Student: How does a helix grip a site that mixes exposed aromatic and aliphatic side chains with acidic ones? The target is bacterial AmmeMemoRadiSam system protein A: MDLTAADKAILLTIARSAVESAVTDTTLQDLDTRFDYSPSLKMRAGAFVTLEKHHRLRGCVGLIEGERELYWTVNEAAISAALYDSRFNPVERDEIKDLFIEISVLSPLETIKNPDEVVVGKHGLLIISGRHHGLLLPQVAVEHRWDRKTFLEQTCVKAYLPKEAWQWKETAIQVFTANVFDESILKN

The starting minibinder is: SSEDDREFERLINEFADLIRELPPEEQDPHNQVLRLMRIFLERYLRRRRRRSRAPLPVHIRFLIRQIIDLMEVAPPDVRRVLERALRFLRRLQ

In silico complex, binder last:
């Protein structure tokens, strides 16, 4: 996915506005007409919005494959990261000024047959076995300093599967990459 | 508040009771969804008190997705309560 600096600025603006609107219960302009969206922003793609406060995780929610356009997906993910990350209480009005927003735009998912194809630092993982599925973003393995085996095991745990489930014949392993950018690009 | 508001609150309470009967190692995924349902109810009721009929479509879609994912692994009695919660949420869309 090729995103220009202008595309990224629009997505970050959408995410921040969505968080503010959600936290303050205010109504925003119609998202579909708010900006002159490039073709890239109108493509369907998965995305995650990460909120940090004082250099610590405050919320991170996203959609794996996006049911709608990327600009819409980022809006939904931002609201969910602020209010509906079950690890955290909802973001409060007085926290908004301390938030720092990062967006991860996902490539299309690709099924791999050989787990050795997983590259820590490049790939995110989606593991699917029967009704269970679990996803971890590429940066998660790097942040925890996991090797490939541990990354596979922890993605199984995320899916509520035994650590060894990545080895099962019926388990699908899918990889993707992420284009990651944050509000530091908006300096000015 | 309306009978619908009390219905969803009763569903939340019924779900919480069922979670306490689960093996401890299975409770966390269910408690995560329970917490999301409570956050939604609080925001929904707040909008009702302000006489706002503004829909919460992002909130409803996200919660529906979380409930459906949990139902895939939930025991039958939990699944039945979650199905009723889904029916309620879909009426709001």
């Amino acid at each position: 996915m090729d995103l220009t600096a202008a595309d990224k600025a629009i997505l970050l603006t959408i995410a921040r506005s969505a968080v503010e609107s959600a936290v303050t219960d205010t109504t925003l302009q119609d998202l579909d007409t708010r900006f002159d969206y490039s073709p890239s922003l109108k493509m369907r793609a998965g995305a995650f919005v990460t909120l940090e406060k004082h250099h610590r995780l405050r919320g991170c929610v996203g959609l794996i494959e996006g049911e709608r356009e990327l600009y819409w997906t980022v809006n939904e993910a931002a609201i969910s990261a602020a209010l509906y990350d079950s690890r955290f209480n909802p973001v409060e009005r007085d926290e908004i000024k301390d938030l720092f927003i990062e967006i991860s735009v996902l490539s299309p998912l690709e099924t791999i047959k050989n787990p050795d194809e997983v590259v820590v630092g490049k790939h995110g993982l989606l593991i699917i076995s029967g009704r269970h599925h679990g996803l971890l973003l590429p940066q998660v393995a790097v942040e925890h300093r996991w090797d490939r085996k541990t990354f596979l095991e922890q993605t199984c745990v995320k899916a509520y599967l035994p650590k060894e489930a990545w080895q099962w014949k019926e388990t699908a392993i899918q990889v993707f990459t992420a284009n990651v950018f944050d509000e530091s690009i908006l300096k000015n | 508040s309306s009978e619908d508001d009390r219905e969803f609150e009763r569903l939340i309470n019924e779900f919480a009771d069922l979670i306490r009967e689960l093996p401890p190692e299975e409770q966390d995924p269910h408690n995560q969804v329970l917490r999301l349902m409570r956050i939604f109810l609080e925001r929904y009721l707040r909008r009702r008190r302000r006489r706002s009929r503004a829909p919460l479509p992002v909130h409803i879609r996200f919660l529906i997705r979380q409930i459906i994912d949990l139902m895939e692994v939930a025991p039958p009695d939990v699944r039945r309560v979650l199905e009723r919660a889904l029916r309620f949420l879909r009426r709001l869309q």

Tutor: It must bury the greasy groups while leaving the charges with partners or water. All structures and binding changes here are predicted, not measured.

Student: Binder R35 hydrogen-bonds to target F88 and N89, and R46 pairs with target D25. R35A+R46N: keep or toss?

Tutor: Toss; predicted binding worsens sharply, with no reliable pose. Losing both long cations probably costs those polar links.

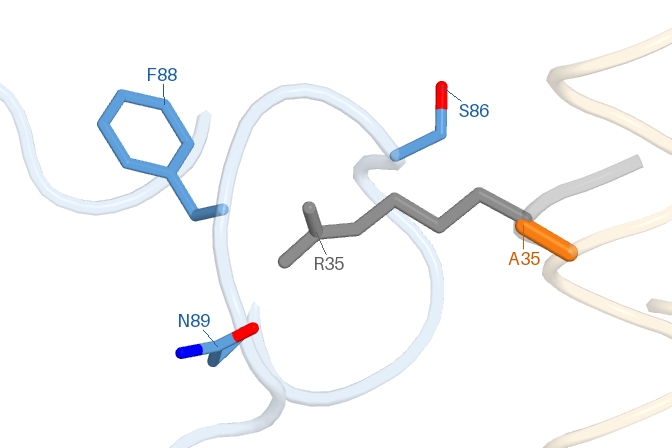
R35A near target S86, F88 and N89, with the old side chain gray, the new orange and target residues blue. The close-ups each come from a single predicted structure, whose polar contacts are dashed; some don't hold up in repeat predictions, and the text doesn't count them.

Student: Binder P29 touches target Y160, I39 touches Y84 and P90, and E72 touches R131. Would P29R+I39N+E72D make binding worse or better?

Tutor: Worse, as modelled, and the placement is uncertain. Asparagine may suit that greasy patch poorly.

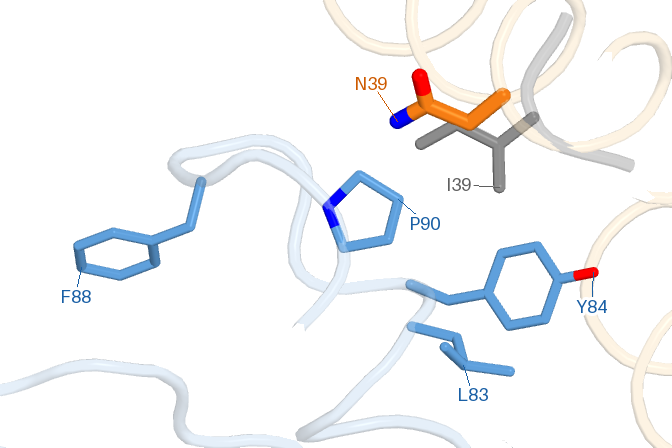
I39N near target L83, Y84, F88 and P90.

Student: Binder R35 bonds to the target's loop, while E72 and R79 lie near target R131. R35N+E72R+R79E would impair recognition. True?

Tutor: True, predicted recognition suffers, and no dependable pose emerges. Asparagine may be too short to reach the loop.

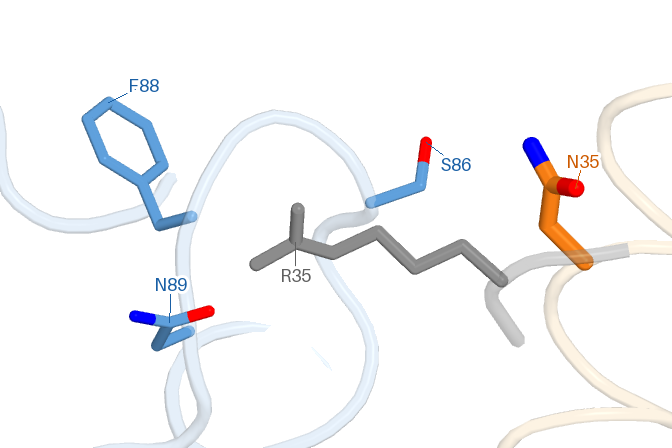
R35N near target S86, F88 and N89.

Student: Binder R46 pairs with target D25, R61 with E76, and R65 touches target L63. Keep or toss R46E+R61Q+R65L?

Tutor: Toss; computed binding falls steeply, without a convincing pose. Stripping three cations near target acids is the likely cost.

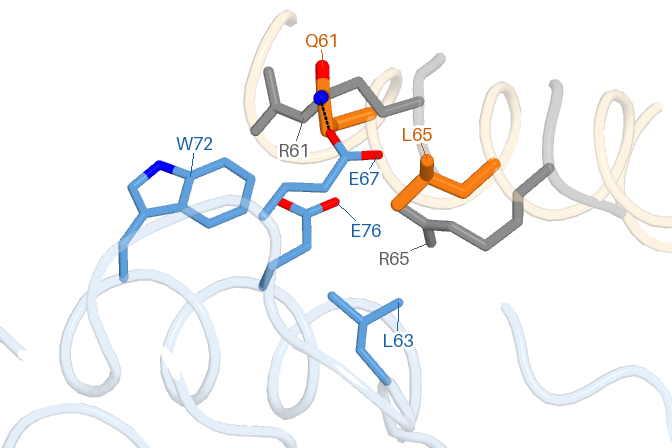
R61Q+R65L near target L63, E67, W72 and E76.

Student: Binder V58 rests on target E76 and I79, and R46 pairs with D25. Is R46Y+V58K worse or better?

Tutor: Much worse, by prediction, with no trustworthy pose. Lysine may crowd valine's niche, while tyrosine cannot form the salt bridge.

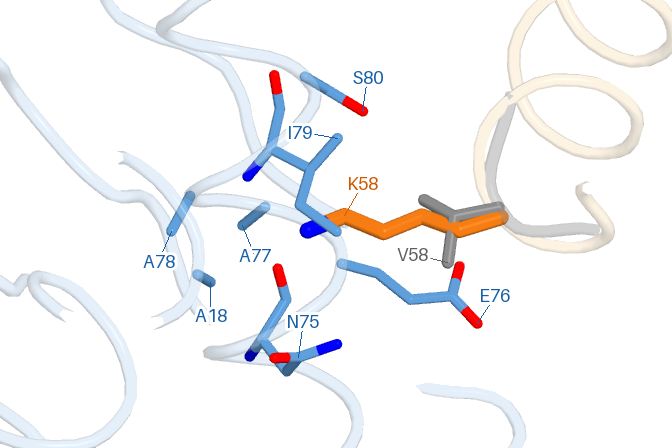
V58K overlaid on the earlier pose, near target E76, I79 and S80.

Student: Binder R43 engages target A22, D25 and L83, and H59 hydrogen-bonds to Y84. Would R43K+H59I impair recognition?

Tutor: No, predicted recognition improves greatly, making this the current lead. The binder shifts: K43 meets target P90, I59 lies against Y84, and binder L36 and Y44 gain hydrogen bonds to Y84 and L83, though R35 loses its own. Better nonpolar cover for Y84 may help, but the mutations share the credit.

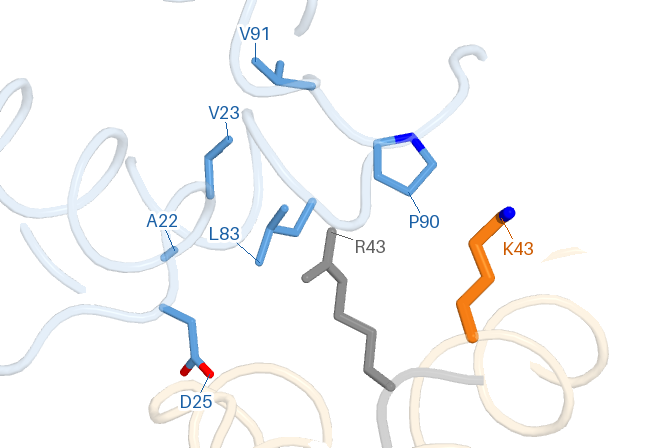
R43K near target A22, D25, L83 and P90.

Student: Binder S52's backbone bonds to target D25, and R61 pairs with E76. Keep or toss S52M+R61K?

Tutor: Toss; modelled binding is far weaker. M52 only touches D25, and although K61 reaches target E67 and E76, binder R65 loses E76 and F62 leaves S80. Those losses may outweigh the gain.

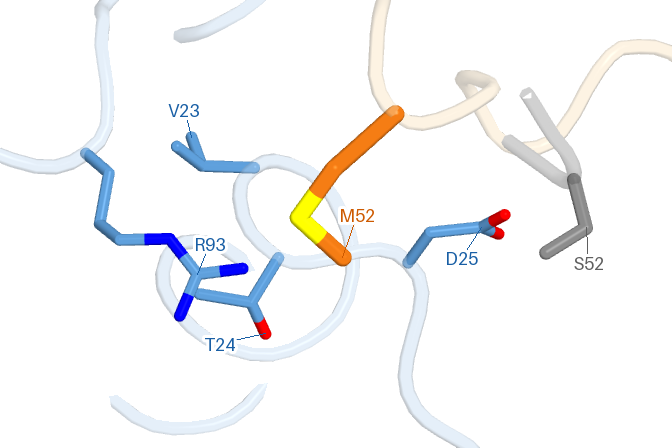
S52M near target T24 and D25, with the old binder overlaid on the new pose.

Student: Binder L36, F62 and L63 all touch target Y84, with F62 also on V61 and S80. Is L36T+F62M+L63R worse or better?

Tutor: Far worse, computationally, and the pose is unresolved. The nonpolar shell around Y84 probably breaks up.

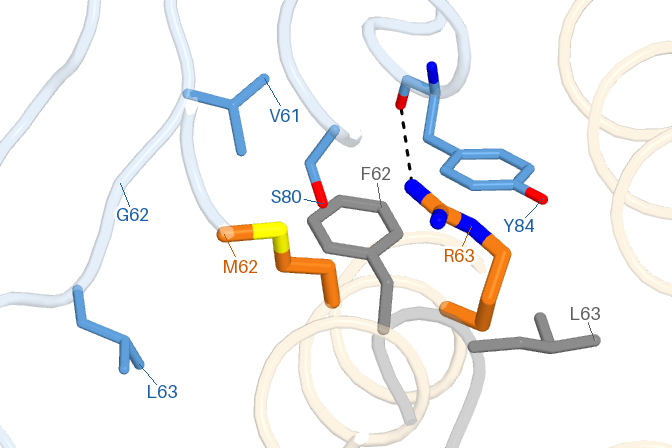
F62M+L63R near target V61, S80 and Y84.

Student: Binder Y44 bonds to target L83's backbone and, like I59 and F62, touches Y84. Y44F+I59T+F62I would impair recognition. True?

Tutor: True, severely, in the prediction. All three still touch Y84 in a shifted pose, but F44 lacks the bonding hydroxyl and I62 misses S80. The fit is probably looser.

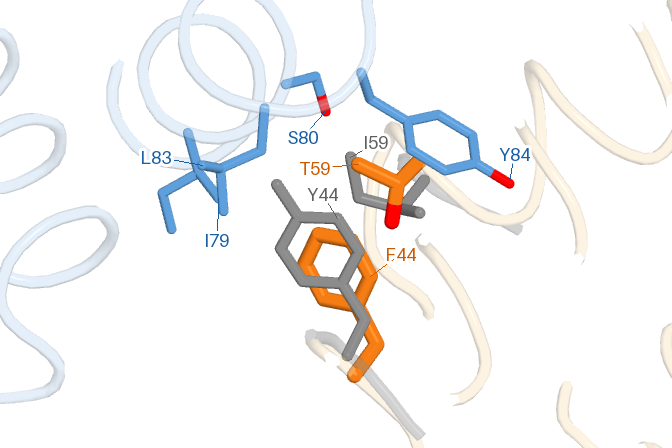
Y44F+I59T near target I79, L83 and Y84, with the old binder overlaid on the new pose.

Student: Binder P29 touches target Y160, and A54 grazes D25. Keep or toss P29R+A54T?

Tutor: Toss; predicted binding worsens. R29 retains Y160 and T54's backbone bonds to D25, but binder L36 loses its bond to Y84 and I39 its contact there, perhaps the greater cost.

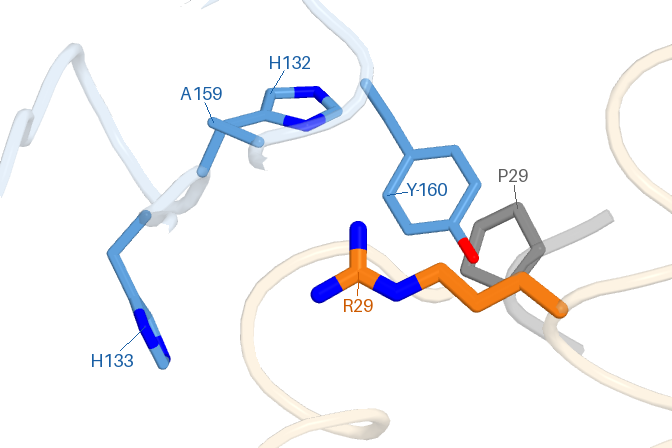
P29R near target H132, H133 and Y160.

Student: Binder R35 touches target S86, K43 touches P90, and A54 grazes D25. Is R35K+K43R+A54T worse or better?

Tutor: Better, as modelled, so it becomes the current lead, retaining I59. K35 bonds to target S86's backbone, R43 to N89, and T54 to D25 through both backbone and side chain. These bonds plausibly secure the edges. Arginine's return also suggests that I59 mattered more than K43 earlier.

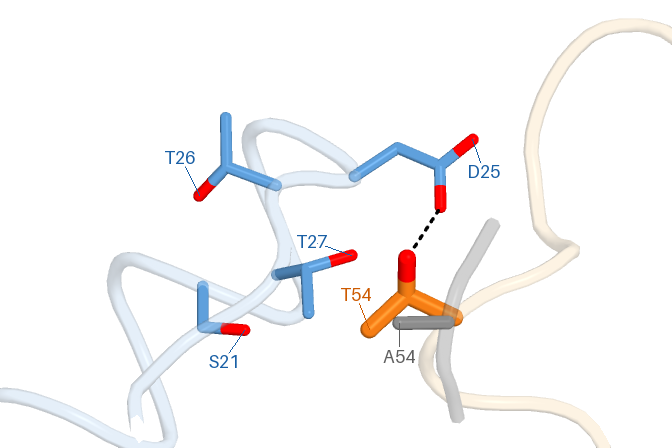
A54T near target S21, D25, T26 and T27.

Student: Binder I59 touches target Y84, while E72 has no steady partner. Would I59V+E72M impair recognition?

Tutor: Yes, predicted recognition drops sharply. M72 gains target R131 and V59 still touches Y84, but T54 loses a bond to D25. Valine may cover the ring less fully.

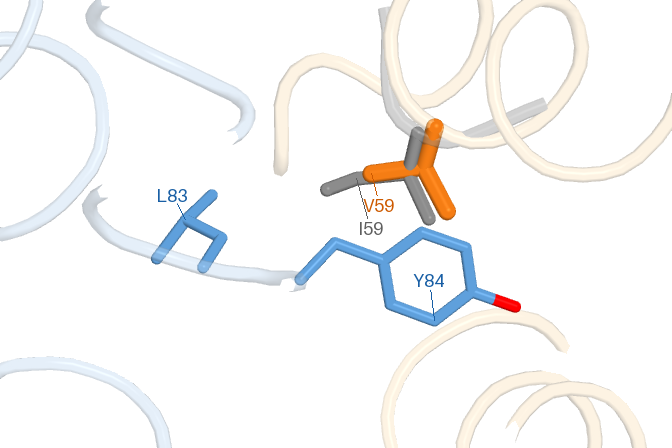
I59V near target L83 and Y84.

Student: Binder L36 and I59 contact target Y84, and F40 brushes it. Keep or toss L36M+F40V+I59L?

Tutor: Toss; computed binding is far poorer, with no credible pose. All three stay hydrophobic, so shape probably matters too.

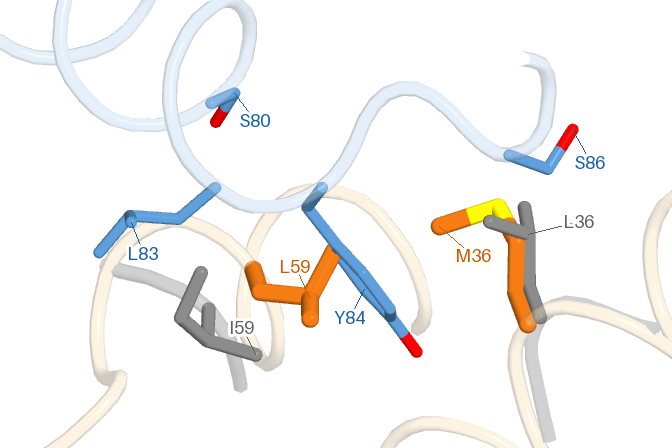
I59L+L36M overlaid on the earlier pose, near target L83, Y84 and S86.

Student: Neither binder N13 nor E72 holds the target steadily. Is N13D+E72Q worse or better?

Tutor: Much worse, by prediction. D13 stays unengaged and Q72 reaches target H132 and H133, while binder L36 loses its Y84 bond and R43 leaves P90. Peripheral gains may come at the center's expense.

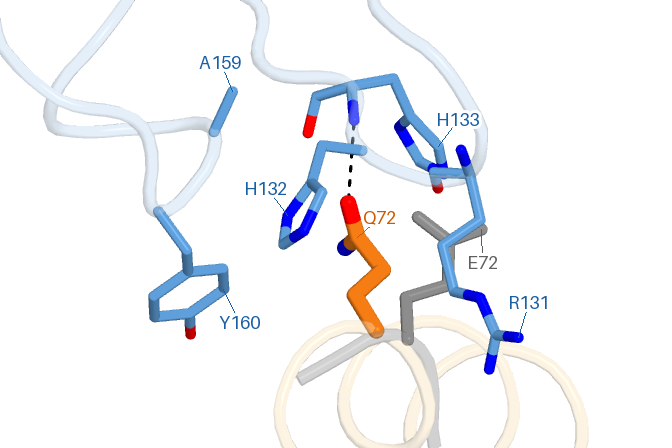
E72Q near target R131, H132 and H133, with the old binder overlaid on the new pose.

Student: Binder F40 brushes target Y84, V58 touches E76 and I79, and R61 engages W72 and E76. F40S+V58E+R61K would impair recognition. True?

Tutor: True, modelled recognition deteriorates badly, leaving the placement uncertain. E58 would plausibly repel target E76.

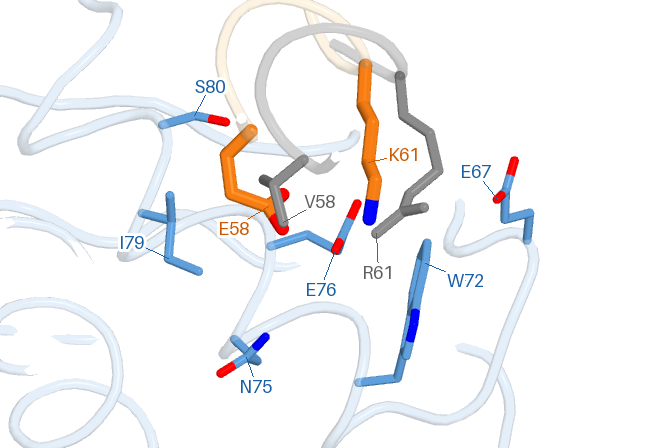
V58E+R61K overlaid on the earlier pose, near target W72, E76 and I79.

Student: Binder R53's backbone bonds to target D25, and P57 has no steady contact. Keep or toss R53T+P57D?

Tutor: Toss; predicted binding declines. Neither new residue engages, and T54 also loses a bond to D25, suggesting a disturbed local backbone.

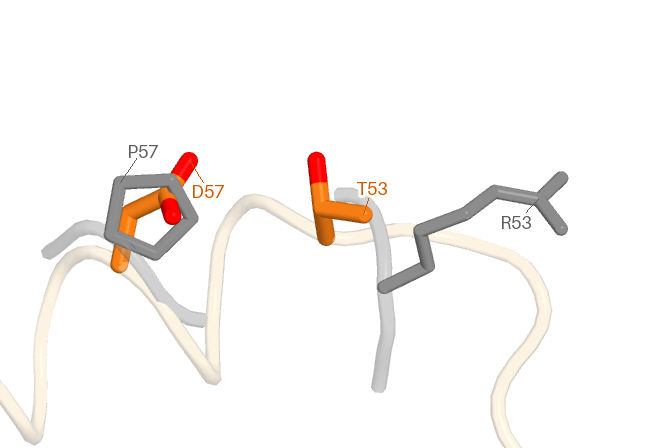
R53T+P57D, with the old binder overlaid on the new pose and no target residue close enough to draw.

Student: Binder P29 touches target Y160, and E42 has no regular partner. Is P29R+E42D worse or better?

Tutor: Far worse, as computed. R29 keeps Y160 and D42 stays free, while binder I39 leaves S86 and P55 leaves L83. These small changes hardly explain the drop.

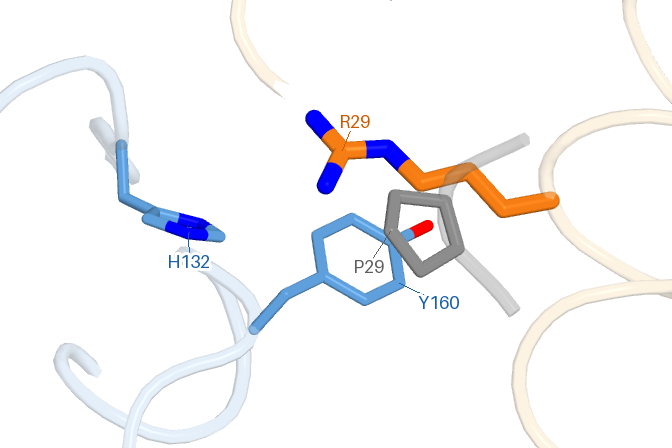
P29R near target H132 and Y160.

Student: Binder R43 engages target N89 and P90, V58 touches E76 and I79, and D69 is unengaged. Would R43E+V58T+D69E impair recognition?

Tutor: Yes, heavily, in the prediction, and no firm pose remains. Glutamate cannot donate arginine's hydrogen bond, and threonine may suit I79 poorly.

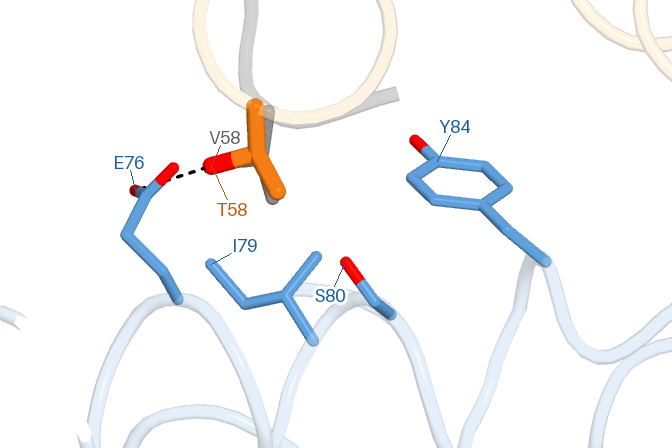
V58T near target E76, I79, S80 and Y84.

Student: Which design comes out best?

Tutor: The one carrying R35K+A54T+H59I, with R43 restored. Its interface is confidently modelled, and its predicted binding far exceeds the start's: SSEDDREFERLINEFADLIRELPPEEQDPHNQVLKLMRIFLERYLRRRRRRSRTPLPVIIRFLIRQIIDLMEVAPPDVRRVLERALRFLRRLQ

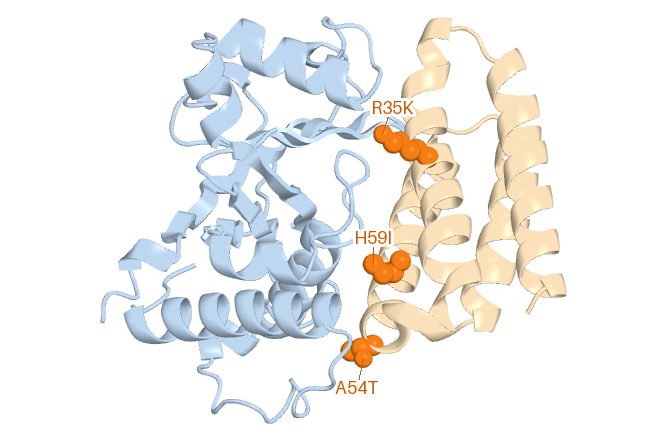
The final complex, with the target pale blue, the binder pale orange and side chains that differ from the start as orange spheres.

Student: So what does this target want?

Tutor: The predictions favor a closely fitted nonpolar shell around target Y84, built from binder L36, I39, I59, F62 and L63, with Y44 bonding to target L83's backbone and a small, nonpolar V58 against I79. Around it, they favor hydrogen-bond donors: K35 for target S86, R43 for N89, and T54 with the neighboring backbone for D25. Binder R61 and R65 supply positive charge for target E76 and E67.

They disfavor shrinking or reshaping that shell, putting polar groups at binder 58, reversing charges, replacing P29 with arginine, and trading central contacts for peripheral ones. Since every candidate combines mutations, each single-position preference remains an inference.